A nanobody against a Verrucomicrobiota carrier domain

A single histidine, the only one in the target, lies on a helix at this site, in the company of nonpolar side chains and several acidic ones. The target comes from a carrier domain-containing protein of unclassified Verrucomicrobiota, and the binder is a 112-residue nanobody. Every structure and outcome here is computed, with nothing measured at the bench.

Target: MTNTAQRVRELAAEEFQVSANEVQPTSGPEDIKGWDSTAHMRLMARIEETFSVSLDIEEIVEMVTIQAIIDTIKAKIGKS

Starting nanobody: EVQLVESGGGLVQAGGSLRLSCVASGITEDPPLMAWYRQPPGNERDWVATIYKSMILIADSVKGRFTVSRDNAKNTLYLQMNSLEPEDTATYYCWDHDNKIWGQGTLVTVSS

Folding the sequences together gives this model.
């Protein structure tokens, strides 16, 4: 079983150039300074690669908290 | 109850500019995730731009031509459309993600 939440936090910390401790489930772009539109799209590409999932643009533009990201990924891989 | 009213659409020649407005009423909390979508004649709605807090996402097809902004004091979302092309002809809708509310739409027609 993959620890999706931990993996998402690690990817986000890397892309946003912050420590994993600064990445909380409720965190959004206002809470994390490195979370700009470029970093957001890079994170989405890393997620697609890491979890072998395909994300639609309408999903991507609404995944604006760490918890929303985790929930979306779990829904896609939990049904495989 | 949240309501969204778009305005600013109209007929414009290719190469021209328009600024659309979306006035939100009934918002009592932090500014929600809001977006612009458009529906070309005979087609489904397509995503155009999203704004949430300081994050702005723009569809590749309009990047460099369209910008989105928000005036929180007026509860108004803007879409600045420059270098318009006939392919930009559509009804433009404002979307409030938190409340799941669409505006009524404003028609933009771009003639060659």
């Amino acid at each position: 079983m993959t620890n999706t939440a931990q993996r998402v936090r690690e990817l986000a910390a890397e892309e946003f150039q912050v420590s994993a401790n600064e990445v909380q489930p409720t965190s959004g772009p206002e809470d994390i300074k490195g979370w700009d539109s470029t970093a957001h799209m890079r994170l989405m590409a890393r997620i697609e690669e890491t979890f072998s999932v395909s994300l639609d643009i309408e999903e991507i533009v609404e995944m604006v908290t760490i918890q929303a990201i985790i929930d979306t990924i779990k829904a896609k891989i939990g049904k495989s | 109850e949240v309501q969204l009213v778009e305005s600013g659409g109209g007929l414009v020649q290719a190469g021209g500019s328009l600024r659309l407005s979306c006035v939100a009423s009934g918002i009592t909390e932090d500014p929600p995730l809001m977006a612009w979508y458009r529906q070309p004649p005979g087609n489904e709605r397509d995503w155009v731009a999203t704004i949430y807090k300081s994050m702005i996402l723009i569809a590749d097809s309009v990047k460099g031509r369209f910008t989105v902004s928000r005036d929180n004091a007026k509860n108004t979302l803007y879409l600045q459309m420059n270098s318009l092309e006939p392919e930009d002809t559509a009804t433009y809708y404002c979307w409030d993600h938190d409340n799941k509310i669409w505006g009524q739409g404003t028609l933009v027609t771009v003639s060659s």

Numbering runs sequentially along each chain, not by an antibody scheme. At the start, the binder's CDR2 lies against target Pro29, Glu30, Ser37, His40, Val61 and Val64. Its framework Trp47 covers target Ile57 and Val61, while CDR1 and CDR3 both reach target Glu62. Each step makes one change to the best design so far and is compared with that design.

1. The predicted binding call for p.Lys53Arg, in CDR2, is a loss. The lysine lies against target Glu30 and forms a salt bridge with it. Arginine keeps the charge, yet the complex cannot be placed with confidence, so the cause is unclear. Lysine stays.

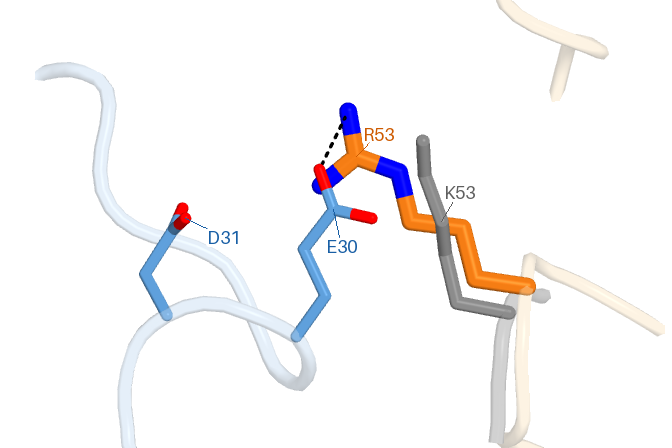
The p.Lys53Arg change near target Glu30 and Asp31, with the old side chain gray, the new one orange and target residues blue. Dashes in these pictures mark polar contacts in a single prediction; the discussion ignores those that don't recur across predictions.

2. Should p.Pro32Asn be made in CDR1, recognition of the target is predicted to improve. Neither residue touches the target consistently, but binder Arg45 gains a salt bridge to target Glu58. Releasing proline's backbone constraint may let the loop settle differently, though the contacts do not establish this. The change is carried forward.

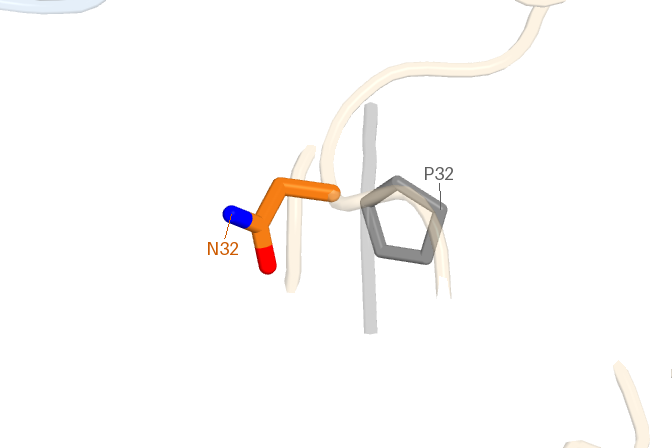
The p.Pro32Asn change, with no target residue near enough to draw.

3. The short version for p.Leu57Glu, in CDR2: much weaker predicted binding. Leucine rests against target Ser37, His40 and Val61, and the variant has no reliable placement. Glutamate probably forfeits that close fit while pushing a charge against the valine.

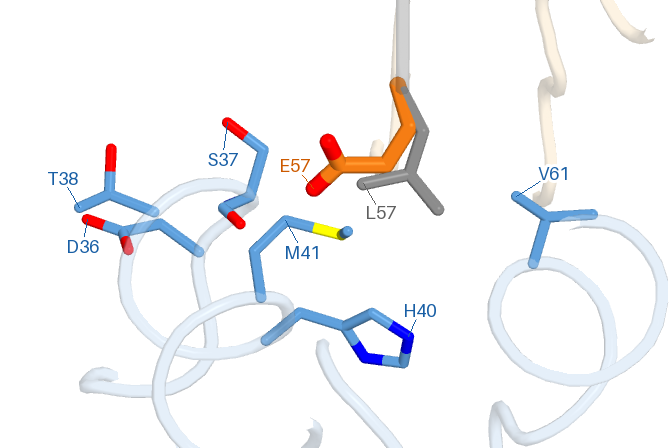
The p.Leu57Glu variant laid onto the earlier pose, near target Ser37, His40, Met41 and Val61.

4. For p.Leu33Ala, in CDR1, the computed call is a large loss. Leucine contacts target Glu62 and Val64, and with alanine no dependable complex emerges. A methyl group is presumably too short to fill the same space.

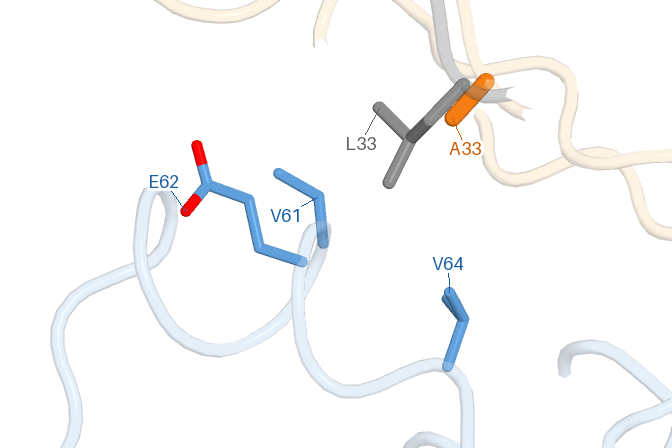
The p.Leu33Ala change beside target Val61, Glu62 and Val64.

5. With p.Tyr52His in CDR2, recognition is expected to deteriorate sharply. In the best design so far, tyrosine lies across target Pro29 and Val64. Histidine leaves the pose uncertain, perhaps because its smaller, more polar ring covers this nonpolar pair poorly.

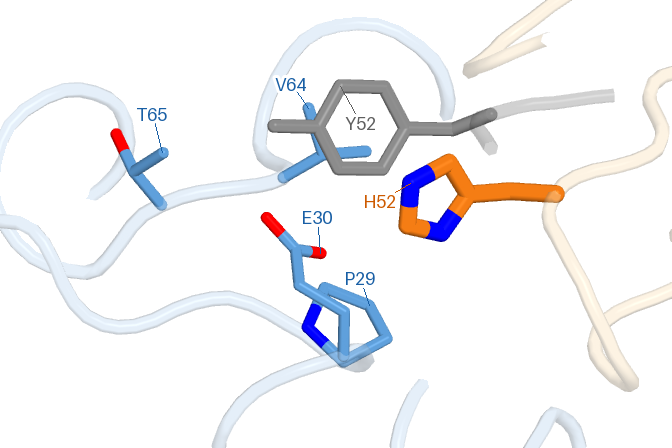
The p.Tyr52His change near target Pro29, Glu30, Val64 and Thr65.

6. In short, p.Tyr52Leu gives far worse modelled binding. No trustworthy pose replaces the tyrosine's contacts with target Pro29 and Val64. Leucine is nonpolar but shorter and branched, which suggests that hydrophobicity alone is not enough.

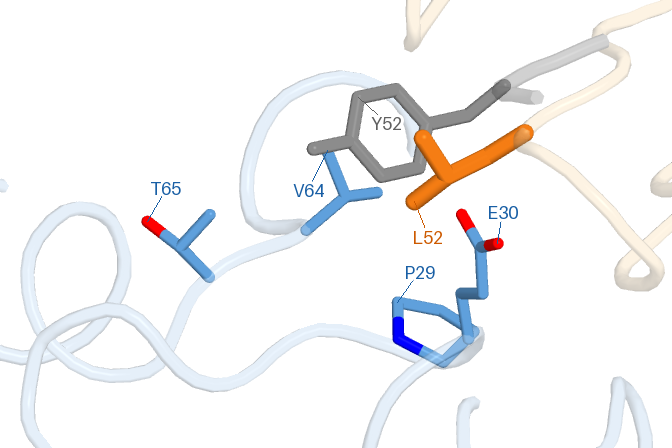
The p.Tyr52Leu change near target Pro29, Glu30, Val64 and Thr65.

7. The binding call for p.Leu33Trp is a large predicted loss. Leucine fits against target Glu62 and Val64, whereas the tryptophan variant finds no settled position. Since shrinking this residue is also costly, the space seems to have a preferred size.

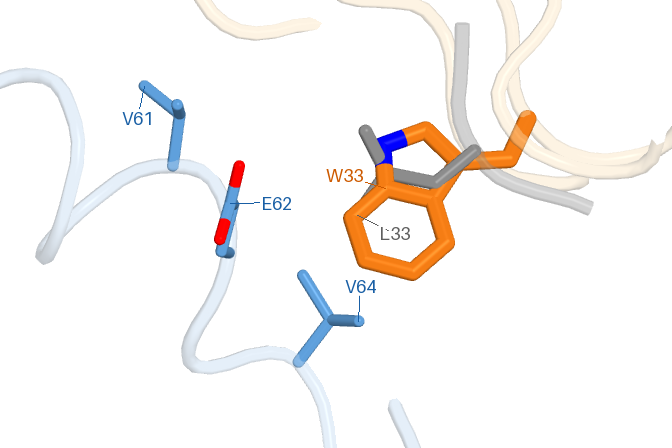
The p.Leu33Trp change beside target Val61, Glu62 and Val64.

8. Should p.Leu33Phe be made, modelled recognition will deteriorate. Phenylalanine still touches target Glu62 and Val64, but the binder loses the Arg45 salt bridge to target Glu58, the Thr50 contact with target Val61 and the Trp95 hydrogen bond to target Glu62. The ring may hold the neighboring surfaces apart. Leucine stays.

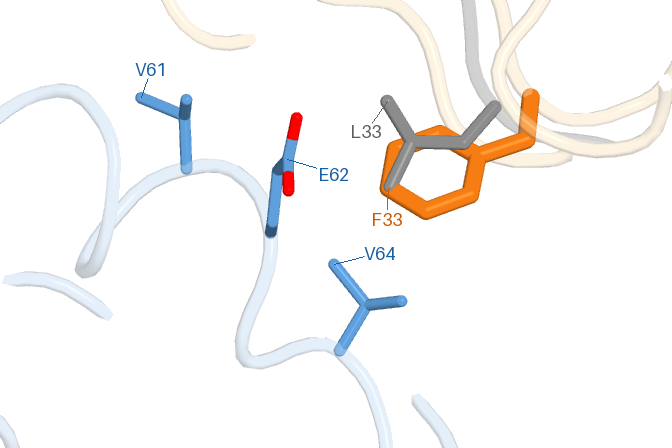
The p.Leu33Phe change beside target Val61, Glu62 and Val64.

9. The short version for p.Tyr at binder position 50, p.Thr50Tyr: much worse predicted binding. This CDR2 threonine sits against target Val61, and the variant cannot be positioned reliably. There is probably no room for a ring, with binder Trp47 and Leu57 already touching that valine.

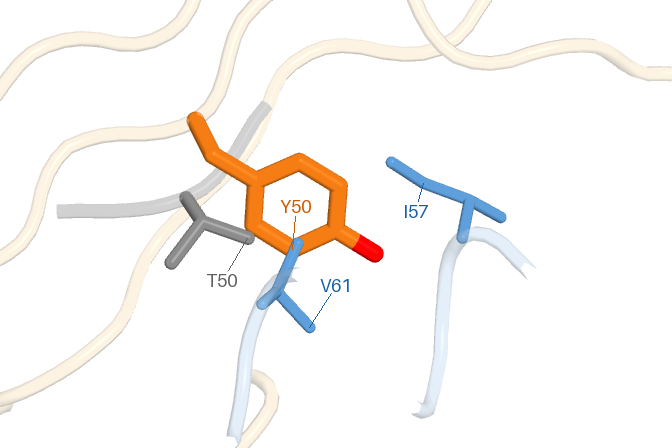
The p.Thr50Tyr change facing target Ile57 and Val61.

10. For p.His97Ala, in CDR3, the predicted call is a gain. Histidine presses against target Glu62 and hydrogen bonds to it, while alanine only grazes it. Binder Lys100 now forms a salt bridge with that glutamate, and the bridge from binder Arg45 to target Glu58 disappears. Removing the ring plausibly admits a better charged partner. The change joins Asn32 in the best design so far.

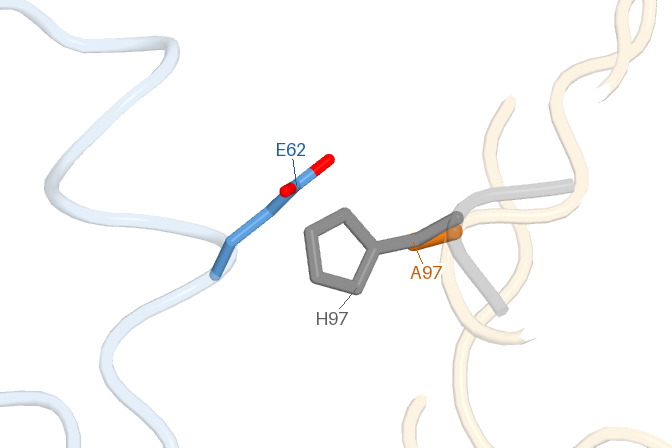
The p.His97Ala change beside target Glu62.

11. With p.Leu57Val, recognition is predicted to fall steeply. Leucine's contacts with target Ser37, His40 and Val61 give way to an uncertain pose. Valine is nonpolar too, but shorter and branched nearer the backbone, so reach and shape appear to matter alongside chemistry.

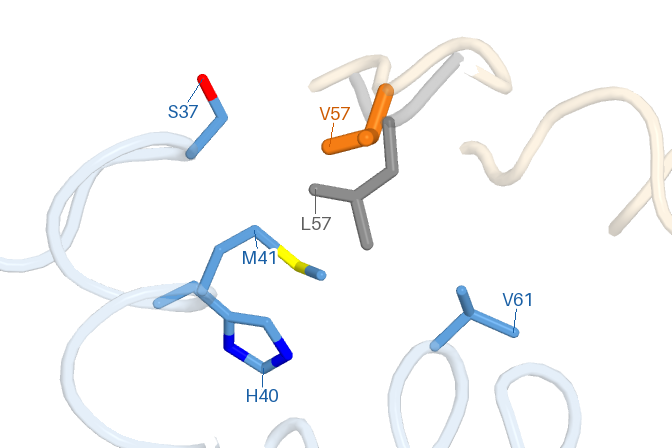
The p.Leu57Val variant laid onto the earlier pose, near target Ser37, His40, Met41 and Val61.

12. In brief, p.Lys53Arg on this newer background gives weaker computed binding. Lysine now touches target Glu30 without a salt bridge, and arginine does the same. The contacts do not account for the difference, and lysine stays.

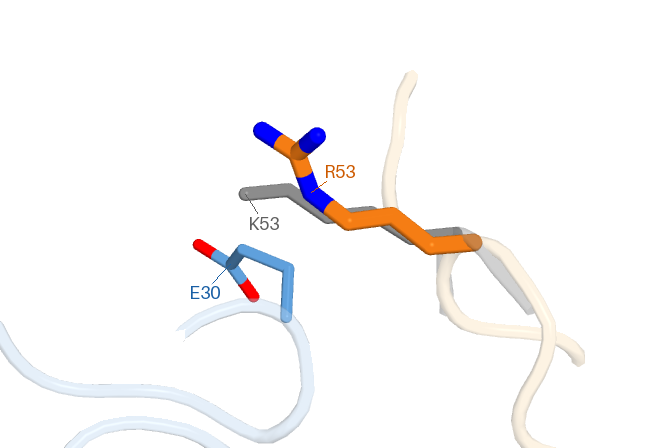
The p.Lys53Arg change beside target Glu30.

13. The computed binding call for p.Tyr52Lys is a large loss. Tyrosine covers target Pro29 and Val64, and lysine yields no credible complex. A thin, flexible chain with a charged tip is probably a poor substitute for a broad ring there.

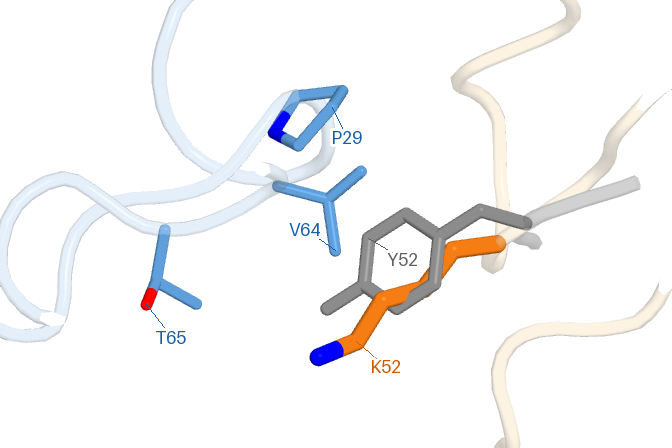
The p.Tyr52Lys change near target Pro29, Val64 and Thr65.

14. Should p.Met55Phe be made in CDR2, recognition is predicted to improve greatly. Methionine touches target Pro29 and His40. Phenylalanine keeps both and also reaches target Trp35, Asp36, Ser37 and Val64. Its rigid, flat ring seems to fill a hollow between helices and loops that methionine only partly occupies. The change is carried forward.

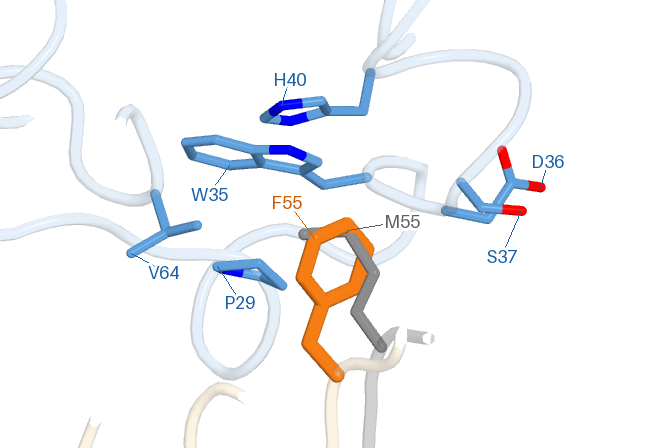
The p.Met55Phe change among target Pro29, Trp35, Asp36, Ser37, His40 and Val64.

15. The short version for p.Lys53Arg, now with binder Phe55 in place: likely no change in predicted binding. Arginine keeps lysine's contact with target Glu30 and adds a salt bridge. Water may compete for this pairing, leaving little net benefit. The change is not kept.

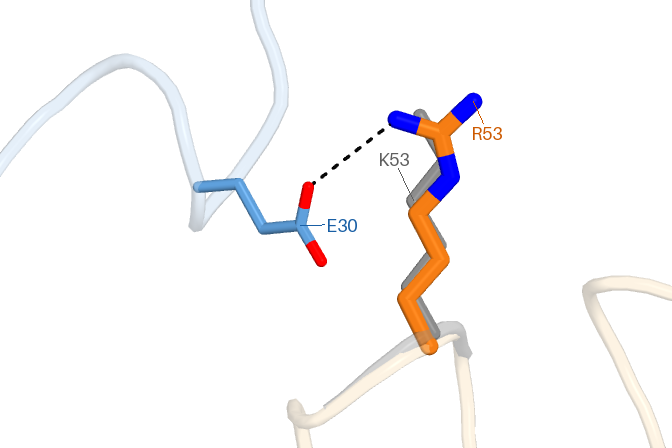
The p.Lys53Arg change next to target Glu30.

16. For p.Tyr52Asn, the modelled call is a large loss. The variant has no well-defined pose. A short, polar amide presumably cannot replace the ring's cover over target Pro29 and Val64.

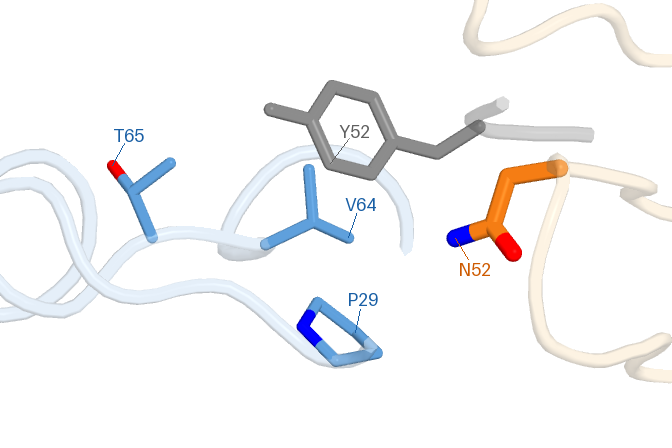
The p.Tyr52Asn change near target Pro29, Val64 and Thr65.

17. With p.Tyr52Met, recognition is expected to deteriorate. Methionine preserves the contacts with target Pro29 and Val64. Binder Phe55, however, loses touch with target Ser37 and Val64 while gaining a backbone hydrogen bond to target Glu30. A long nonpolar chain seems a partial substitute, but tyrosine may also help seat Phe55. Tyrosine stays.

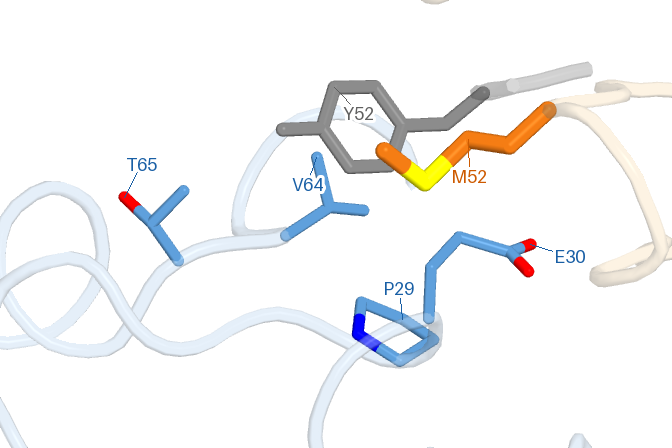
The p.Tyr52Met change near target Pro29, Glu30, Val64 and Thr65.

18. In short, p.Ser54His in CDR2 leaves predicted binding about the same. Serine just brushes target Glu30, whereas histidine hydrogen bonds to it, including through the backbone. Those bonds may merely replace ones made with water, and the change is not kept.

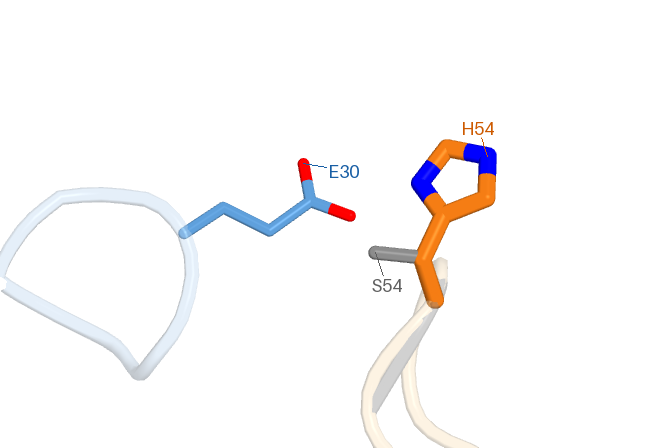
The p.Ser54His change beside target Glu30.

The best design overall carries p.Pro32Asn, p.Met55Phe and p.His97Ala. Its interface is modelled with confidence, and it is predicted to bind far better than the starting nanobody.

Final nanobody: EVQLVESGGGLVQAGGSLRLSCVASGITEDPNLMAWYRQPPGNERDWVATIYKSFILIADSVKGRFTVSRDNAKNTLYLQMNSLEPEDTATYYCWDADNKIWGQGTLVTVSS

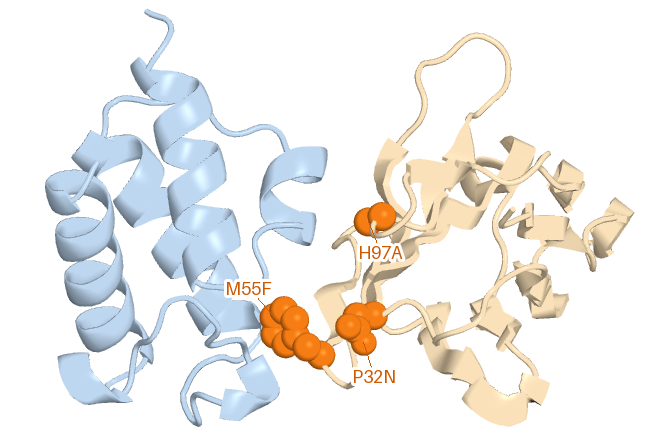
The whole final complex, with the target pale blue, the binder pale orange and side chains that differ from the start shown as orange spheres.

The predictions favor close, largely nonpolar coverage of target Pro29, His40, Val61 and Val64. On the binder, that means phenylalanine at 55, reaching toward target Trp35, and tyrosine at 52, across target Pro29 and Val64. Leucine suits both 33 and 57, and compact Thr50 works beside Trp47, which covers target Ile57 and Val61. Binder Tyr37 lies against target Glu58. Around target Glu62, the favored arrangement is a small residue at binder position 97, a salt bridge from Lys100 and a hydrogen bond from Trp95. Asparagine is preferred to proline at binder position 32, apparently indirectly.

The predictions argue against shrinking binder position 33 or making it aromatic, shortening or charging 57, putting a bulky ring at 50, and giving up the tyrosine at 52. Extra polar bonds to target Glu30 bring no computed benefit, so Lys53 and Ser54 can stay as they are.